# Nanobody mutations at the surface of a GIY-YIG domain-containing protein

The target is a GIY-YIG domain-containing protein from an Acidobacteriota bacterium, and the sequence used may represent one domain of it.

Target sequence: MLNSTSETNETRLWTVYLIECQDGTYYCGVCLLERLELRIAEHNSGKGARYTSARYPVKLITSTKGLNKQQAYRLEYRVKKMRRDKKIACLKNYRT

The site combines a helical face with nearby loops and a strand. The binder is a 112-residue nanobody, whose three variable loops (CDR1 to CDR3) sit on a conserved framework.

Starting binder sequence: EVQLVESGGGLVQAGGSLRLSCVASGITSLSSLMAWYRQPPGNERDWVATIVREILLYADSVKGRFTVSRDNAKNTLYLQMNSLEPEDTATYYCWDQRVFIWGQGTLVTVSS

Numbering is sequential along each chain and follows no antibody scheme. On the target, Glu37, Leu38, Ile40, Ala41, Asn44 and Ser45 are helical, Lys47, Tyr56, Pro57 and Val58 lie in loops, and Lys59 lies in a strand.

All structures and outcomes here come from computation, not from measurement. Each mutant is compared with its parent, the best design so far, and only improvements are carried forward.

## CDR1 and CDR2 along the helix

Ser32→Lys + Arg53→Asn alters two binder residues that meet target Glu37: Ser32 in CDR1 through a hydrogen bond, and Arg53 in CDR2 through a salt bridge. Once these mutations are made, the predicted interaction is undermined. Lys32 merely rests against Glu37, and Asn53 hardly reaches it. Losing both polar links is the likely cause, although their shares cannot be separated.

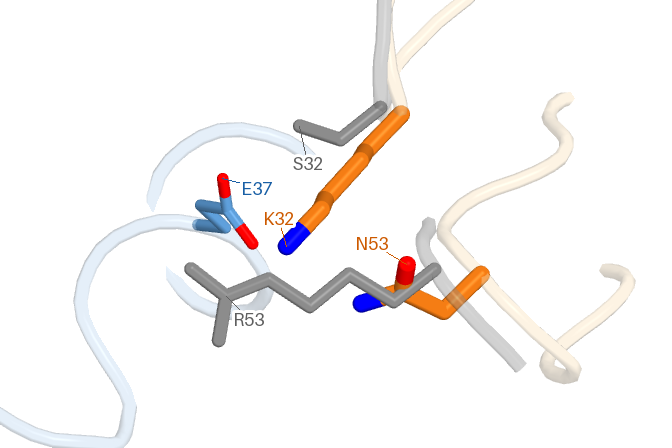
Ser32→Lys + Arg53→Asn beside target Glu37, with old side chains in gray, new ones in orange and target residues in blue. Each close-up shows one of several predicted models, with close polar atoms joined by dashes; a bond that most other predictions lack is treated as absent in the text.

Leu30→Ile changes a CDR1 residue with no lasting target contact. The computed verdict is neutral for binding. Ile30 is equally uninvolved, which probably explains why the altered branching makes little difference.

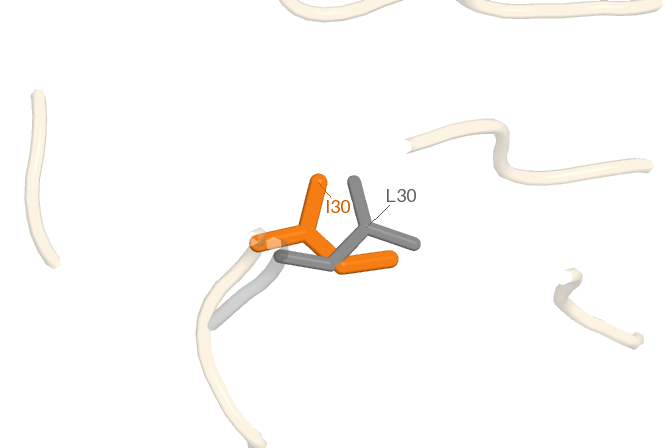
Leu30→Ile, with no target residue near enough to draw.

Leu33→Tyr enlarges a CDR1 side chain that lies against target Ile40 and Ala41. This mutant's predicted affinity probably stays level with the parent's. Tyr33 keeps both contacts, reaches Glu37 and hydrogen-bonds to Asn44, while binder Gln97 gains a hydrogen bond to the target Val58 backbone. Binder Trp95 loses its contact with Asn44, however, so gains and losses may cancel.

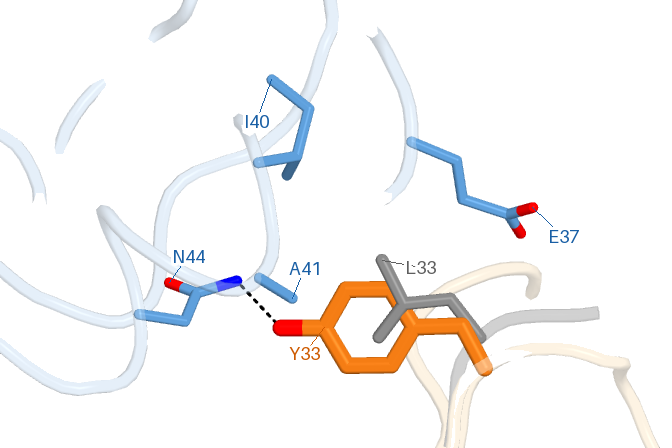
Leu33→Tyr with target Glu37, Ile40, Ala41 and Asn44.

Thr50→Ile + Arg53→Lys changes two CDR2 residues, the first grazing target Ala41 and the second paired with Glu37. The mutant is expected to bind about as avidly as the parent. Ile50 sits against Ala41, Asn44 and Ser45, and Lys53 retains the salt bridge. Binder Asp46 and Trp47 add hydrogen bonds to target Tyr56 and the Ser45 backbone, respectively. The contacts do not explain why these additions bring no benefit.

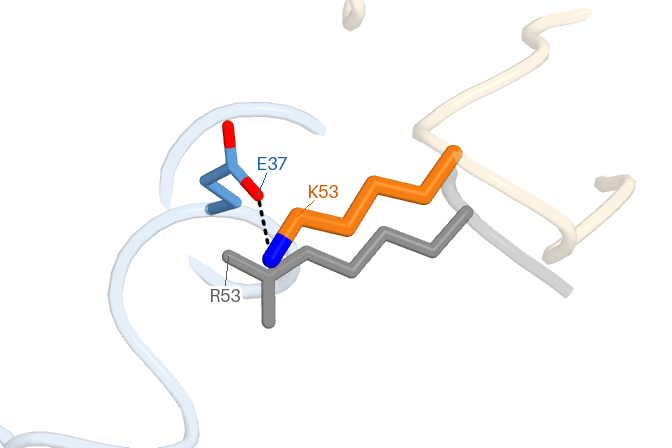
Arg53→Lys from the double mutant, beside target Glu37.

## The CDR1 edge and CDR3

Ser29→Lys + Gln97→Asn combines a CDR1 position lacking steady contact with a CDR3 residue that brushes target Ile40 and Lys59. In the models, the pair appears neutral. Lys29 finds no stable partner, and Asn97 only skims Ile40, Asn44 and Val58. Binder Lys63 comes close to the like-charged target Lys47 without an evident net penalty. Both mutated positions seem peripheral in this parent.

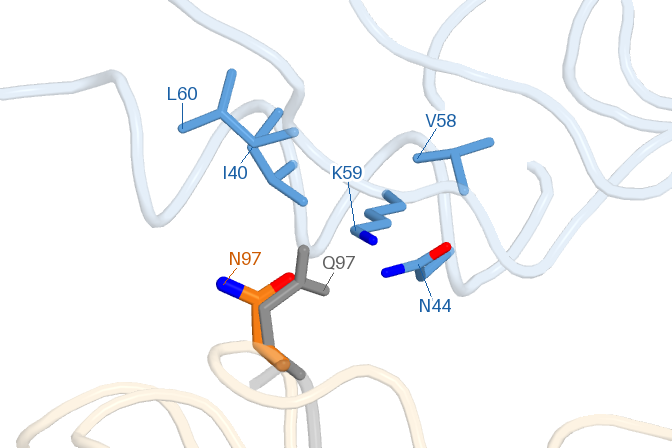
Gln97→Asn with target Ile40, Asn44, Val58, Lys59 and Leu60.

## The CDR2 side of the interface

Thr50→Lys replaces the binder threonine that lightly touches target Ala41. The mutation is predicted to be strongly affinity-reducing. No reliable binding arrangement emerges, so new contacts cannot be assigned. Since isoleucine is tolerated here alongside Lys53, the problem may be fitting a long, charged side chain against the helix.

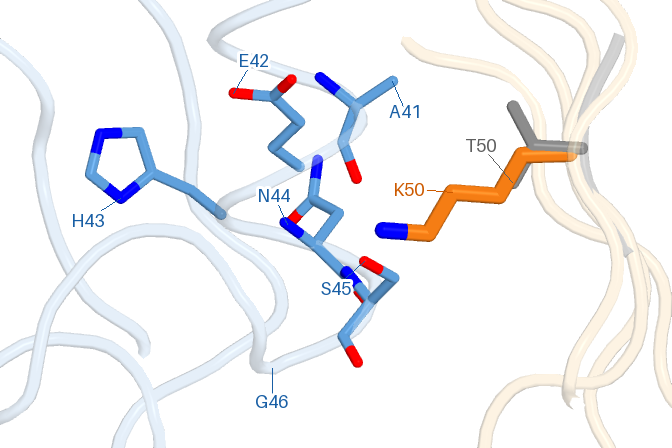
Thr50→Lys laid onto the parent's pose, with target Ala41 through Gly46.

Arg53→Lys, now on its own, exchanges the binder's salt-bridge partner for target Glu37. With this mutation made, the modelled interaction is preserved. Lys53 forms the same bridge, suggesting that positive charge matters more here than arginine's particular shape.

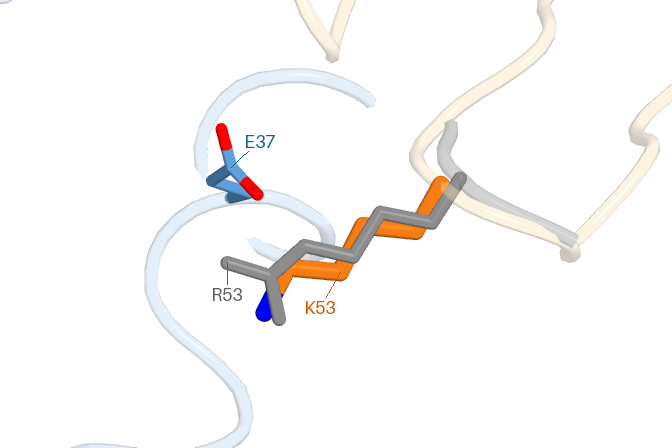
Arg53→Lys alone, beside target Glu37.

Val52→His changes a binder residue nestled against target Glu37 and Leu38. The computed verdict is strongly destabilizing for binding. The mutant cannot be placed on the target with confidence. A larger, more polar ring plausibly fits poorly where compact valine meets the nonpolar Leu38 side chain.

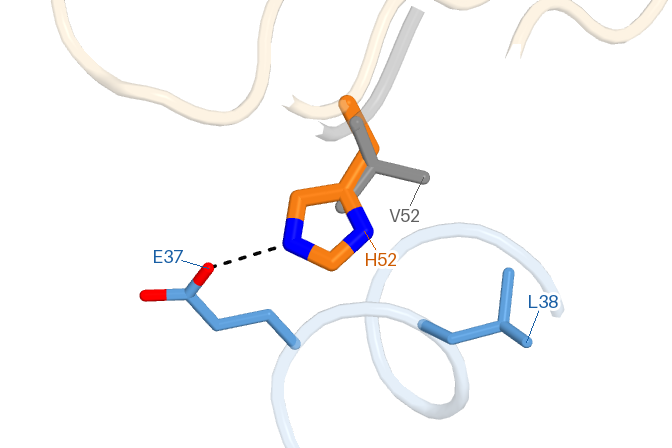
Val52→His with target Glu37 and Leu38.

## CDR1 opposite target Glu37

Leu33→Val shortens the binder side chain that contacts target Ile40 and Ala41. Predicted affinity probably rises above the parent's, and this mutant becomes the new parent. Val33 lies against Glu37 instead, while binder Trp47 gains contact with target Lys47 and binder Gln97 with target Ile40. The smaller residue may let neighboring parts of the binder settle closer.

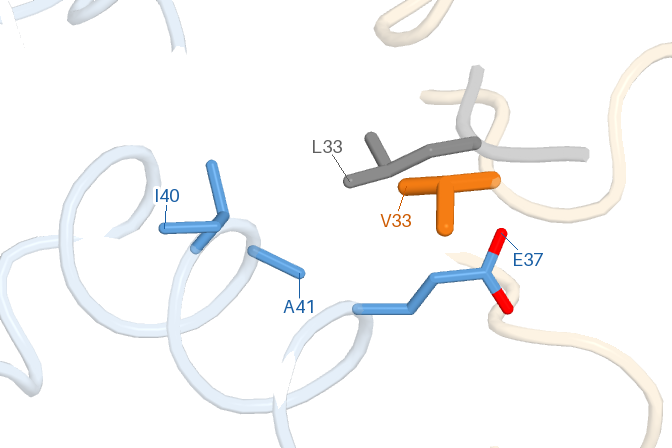
Leu33→Val with target Glu37, Ile40 and Ala41.

Ser32→Thr + Val33→Thr changes adjacent binder residues, one hydrogen-bonded to target Glu37 and the other resting on it. This binder is expected to bind more avidly than the parent, and both mutations are carried forward. Thr32 maintains its hydrogen bond, while Thr33 keeps the packing and adds hydrogen bonds to Glu37 from both backbone and side chain. Threonine resembles valine in shape but offers a hydroxyl to the carboxylate. That could explain the gain, though neither mutation is tested alone.

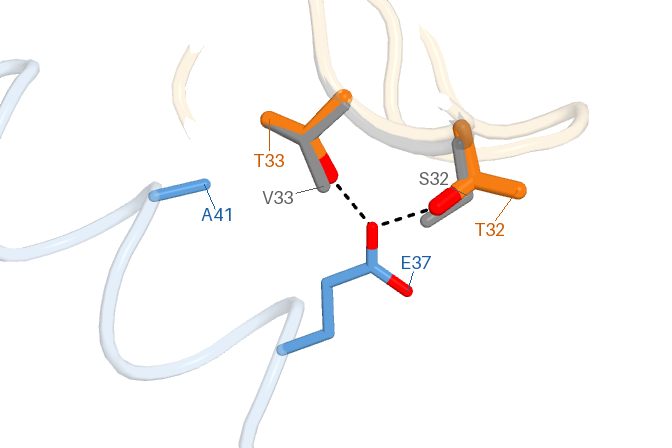
Ser32→Thr + Val33→Thr with target Glu37 and Ala41.

## The helix and its neighboring loops

Thr33→Tyr + Phe100→Met replaces a hydrogen-bonding partner of target Glu37 and the CDR3 ring that covers target Pro57, Val58 and Lys59. In the models, the pair appears to compromise binding severely. No dependable pose is found. Two separate anchors may be disturbed at once, so the result does not show whether methionine alone would be tolerated.

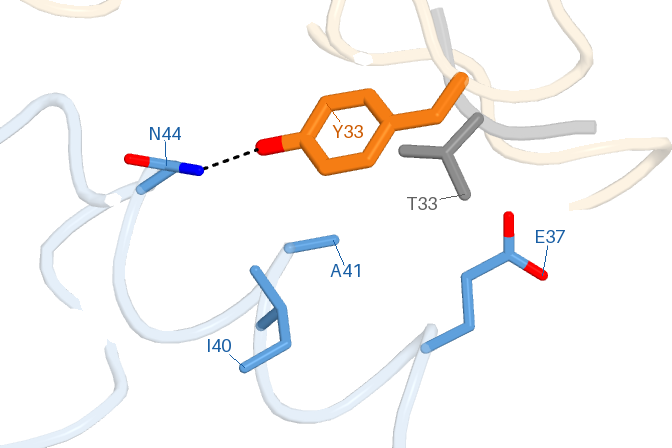
Thr33→Tyr with target Glu37, Ile40, Ala41 and Asn44.

Tyr58→Gly removes a CDR2 side chain at a position that only grazes target Lys47. The mutation is predicted to be affinity-neutral. Gly58 has the same marginal contact, suggesting that the ring contributes little to the interface. The parent keeps Tyr58.

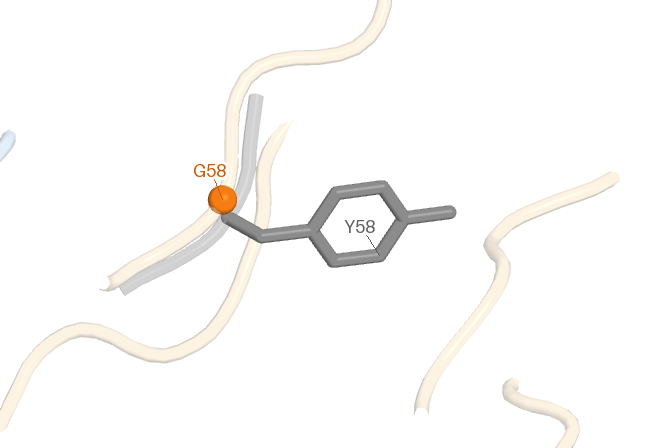
Tyr58→Gly, with no target residue close enough to show.

## CDR3 between helix and strand

Trp95→Phe + Val99→Leu changes a binder ring lying against target Asn44 and Pro57, together with a residue that has no steady contact. Once both are made, the predicted interaction is strengthened, and this mutant becomes the parent. Phe95 only brushes Asn44 and Pro57, and Leu99 remains unengaged. Binder Gln97 gains packing against target Ala41, whereas binder Trp47 and Ile55 lose their contacts with target Lys47 and Leu38, respectively. A smaller ring might help CDR3 approach the helix, but the contacts do not clearly explain the gain or assign it to either mutation.

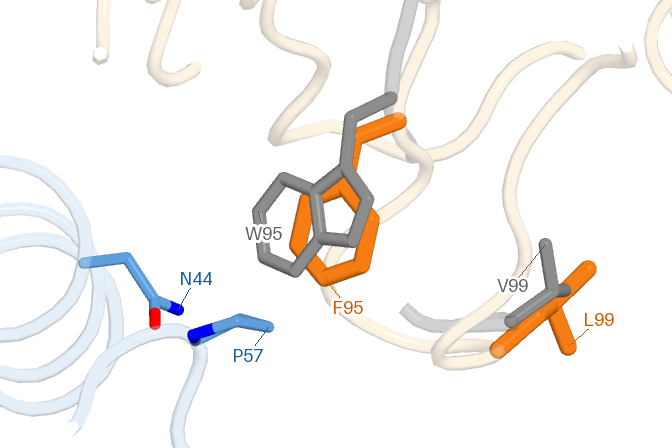
Trp95→Phe + Val99→Leu with target Asn44 and Pro57.

Gln97→Asp + Phe100→Asp places two acidic residues in CDR3. In this parent, Gln97 hydrogen-bonds to the backbone of target Glu37 and Ala41 and lies against Ile40 and Ala41, while Phe100 covers Pro57 through Lys59. The computed verdict is strongly destabilizing. The mutant has no trustworthy pose. Aspartate lacks glutamine's reach and donor amide as well as phenylalanine's nonpolar surface, and the added charge may also repel Glu37.

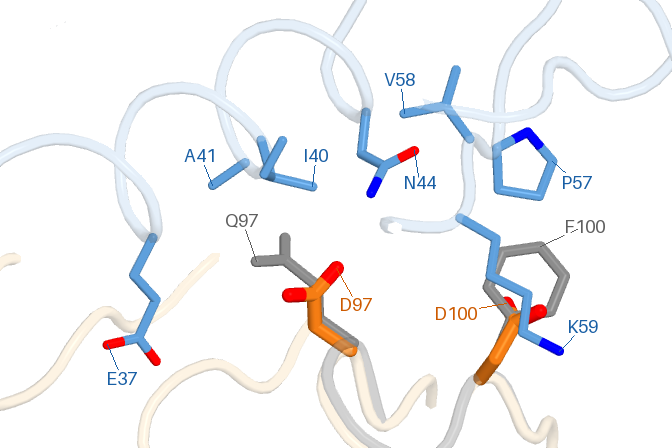
Gln97→Asp + Phe100→Asp laid onto the parent's pose, with target Glu37, Ile40, Ala41, Asn44 and Pro57 through Lys59.

## Binder position 33 and its neighbors on the helical face

Thr33→Tyr + Arg53→Asn changes binder residues that hold target Glu37 by hydrogen bonds and a salt bridge. Predicted affinity probably sinks far below the parent's. Tyr33 contacts Ala41 and hydrogen-bonds to its backbone and to Asn44, while Asn53 scarcely meets Glu37. Binder Thr32 and Gln97 also lose their hydrogen bonds to Glu37, and Gln97 leaves Ile40 and bonds to the target Val58 backbone. The new bonds apparently cannot replace the network around Glu37.

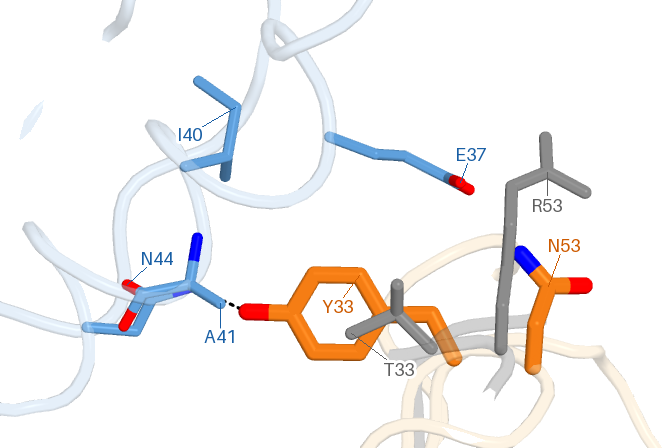
Thr33→Tyr + Arg53→Asn with target Glu37, Ile40, Ala41 and Asn44.

Thr33→His changes only the binder threonine that bonds to target Glu37 through backbone and side chain. The mutant is expected to bind far less avidly than the parent. His33 still touches Glu37 but forms no hydrogen bond to it, and binder Thr32 and Val52 lose their own links to that residue. The ring probably unsettles the surrounding fit, which supports a specific role for Thr33.

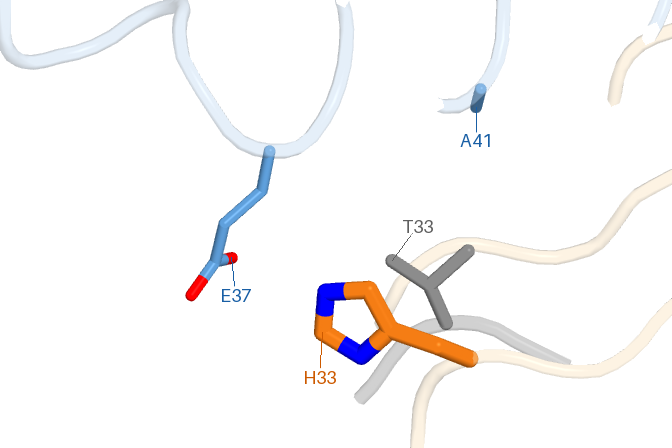
Thr33→His with target Glu37 and Ala41.

Thr33→Leu + Gln97→Leu replaces two polar binder residues, one bonded to target Glu37 and the other to the backbone of Glu37 and Ala41. In the models, the pair appears to compromise binding. Leu33 returns to Ile40 and Ala41, and Leu97 rests on Asn44. Binder Trp47 and Ile55 regain target Lys47 and Leu38, and binder Arg98 forms a salt bridge with Glu37. These contacts seem insufficient to offset the lost hydrogen bonds.

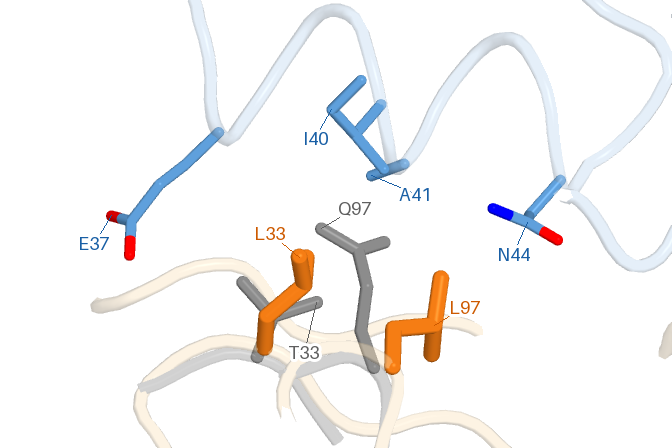
Thr33→Leu + Gln97→Leu with target Glu37, Ile40, Ala41 and Asn44.

## The whole interface

The best design carries Ser32→Thr + Leu33→Thr + Trp95→Phe + Val99→Leu, with position 33 reached by way of valine. Its predicted binding is far better than that of the starting design, and its interface is modelled with confidence.

Final binder sequence: EVQLVESGGGLVQAGGSLRLSCVASGITSLSTTMAWYRQPPGNERDWVATIVREILLYADSVKGRFTVSRDNAKNTLYLQMNSLEPEDTATYYCFDQRLFIWGQGTLVTVSS

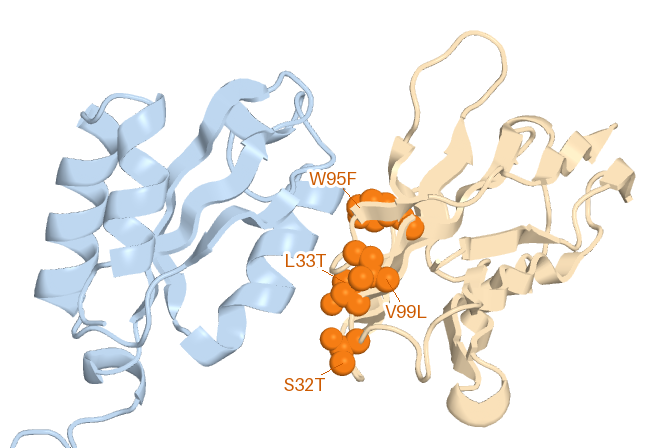
The final complex, with the target in pale blue, the binder in pale orange and side chains that differ from the start as orange spheres.

The predictions favor a binder that surrounds target Glu37 with small hydrogen-bond donors at positions 32 and 33, a compact nonpolar residue at 52 and a positive charge at 53, where lysine matches arginine in the starting design. Binder Gln97 adds an amide that reaches the helix backbone, and Phe100 supplies a nonpolar surface for target Pro57 through Lys59, although both are mutated only in combinations. Phe95 and Leu99 are favored as a pair. Three untested framework residues complete the interface: Tyr37 at target Asn44 and Tyr56, Trp47 at Ser45, and Trp102 at Pro57.

The predictions disfavor lysine at binder position 50, histidine at 52, paired aspartates at 97 and 100, and bulky replacements for Thr33, even though tyrosine matches the original leucine there. Overall, they favor keeping the polar network around target Glu37 intact over trading it for contacts elsewhere.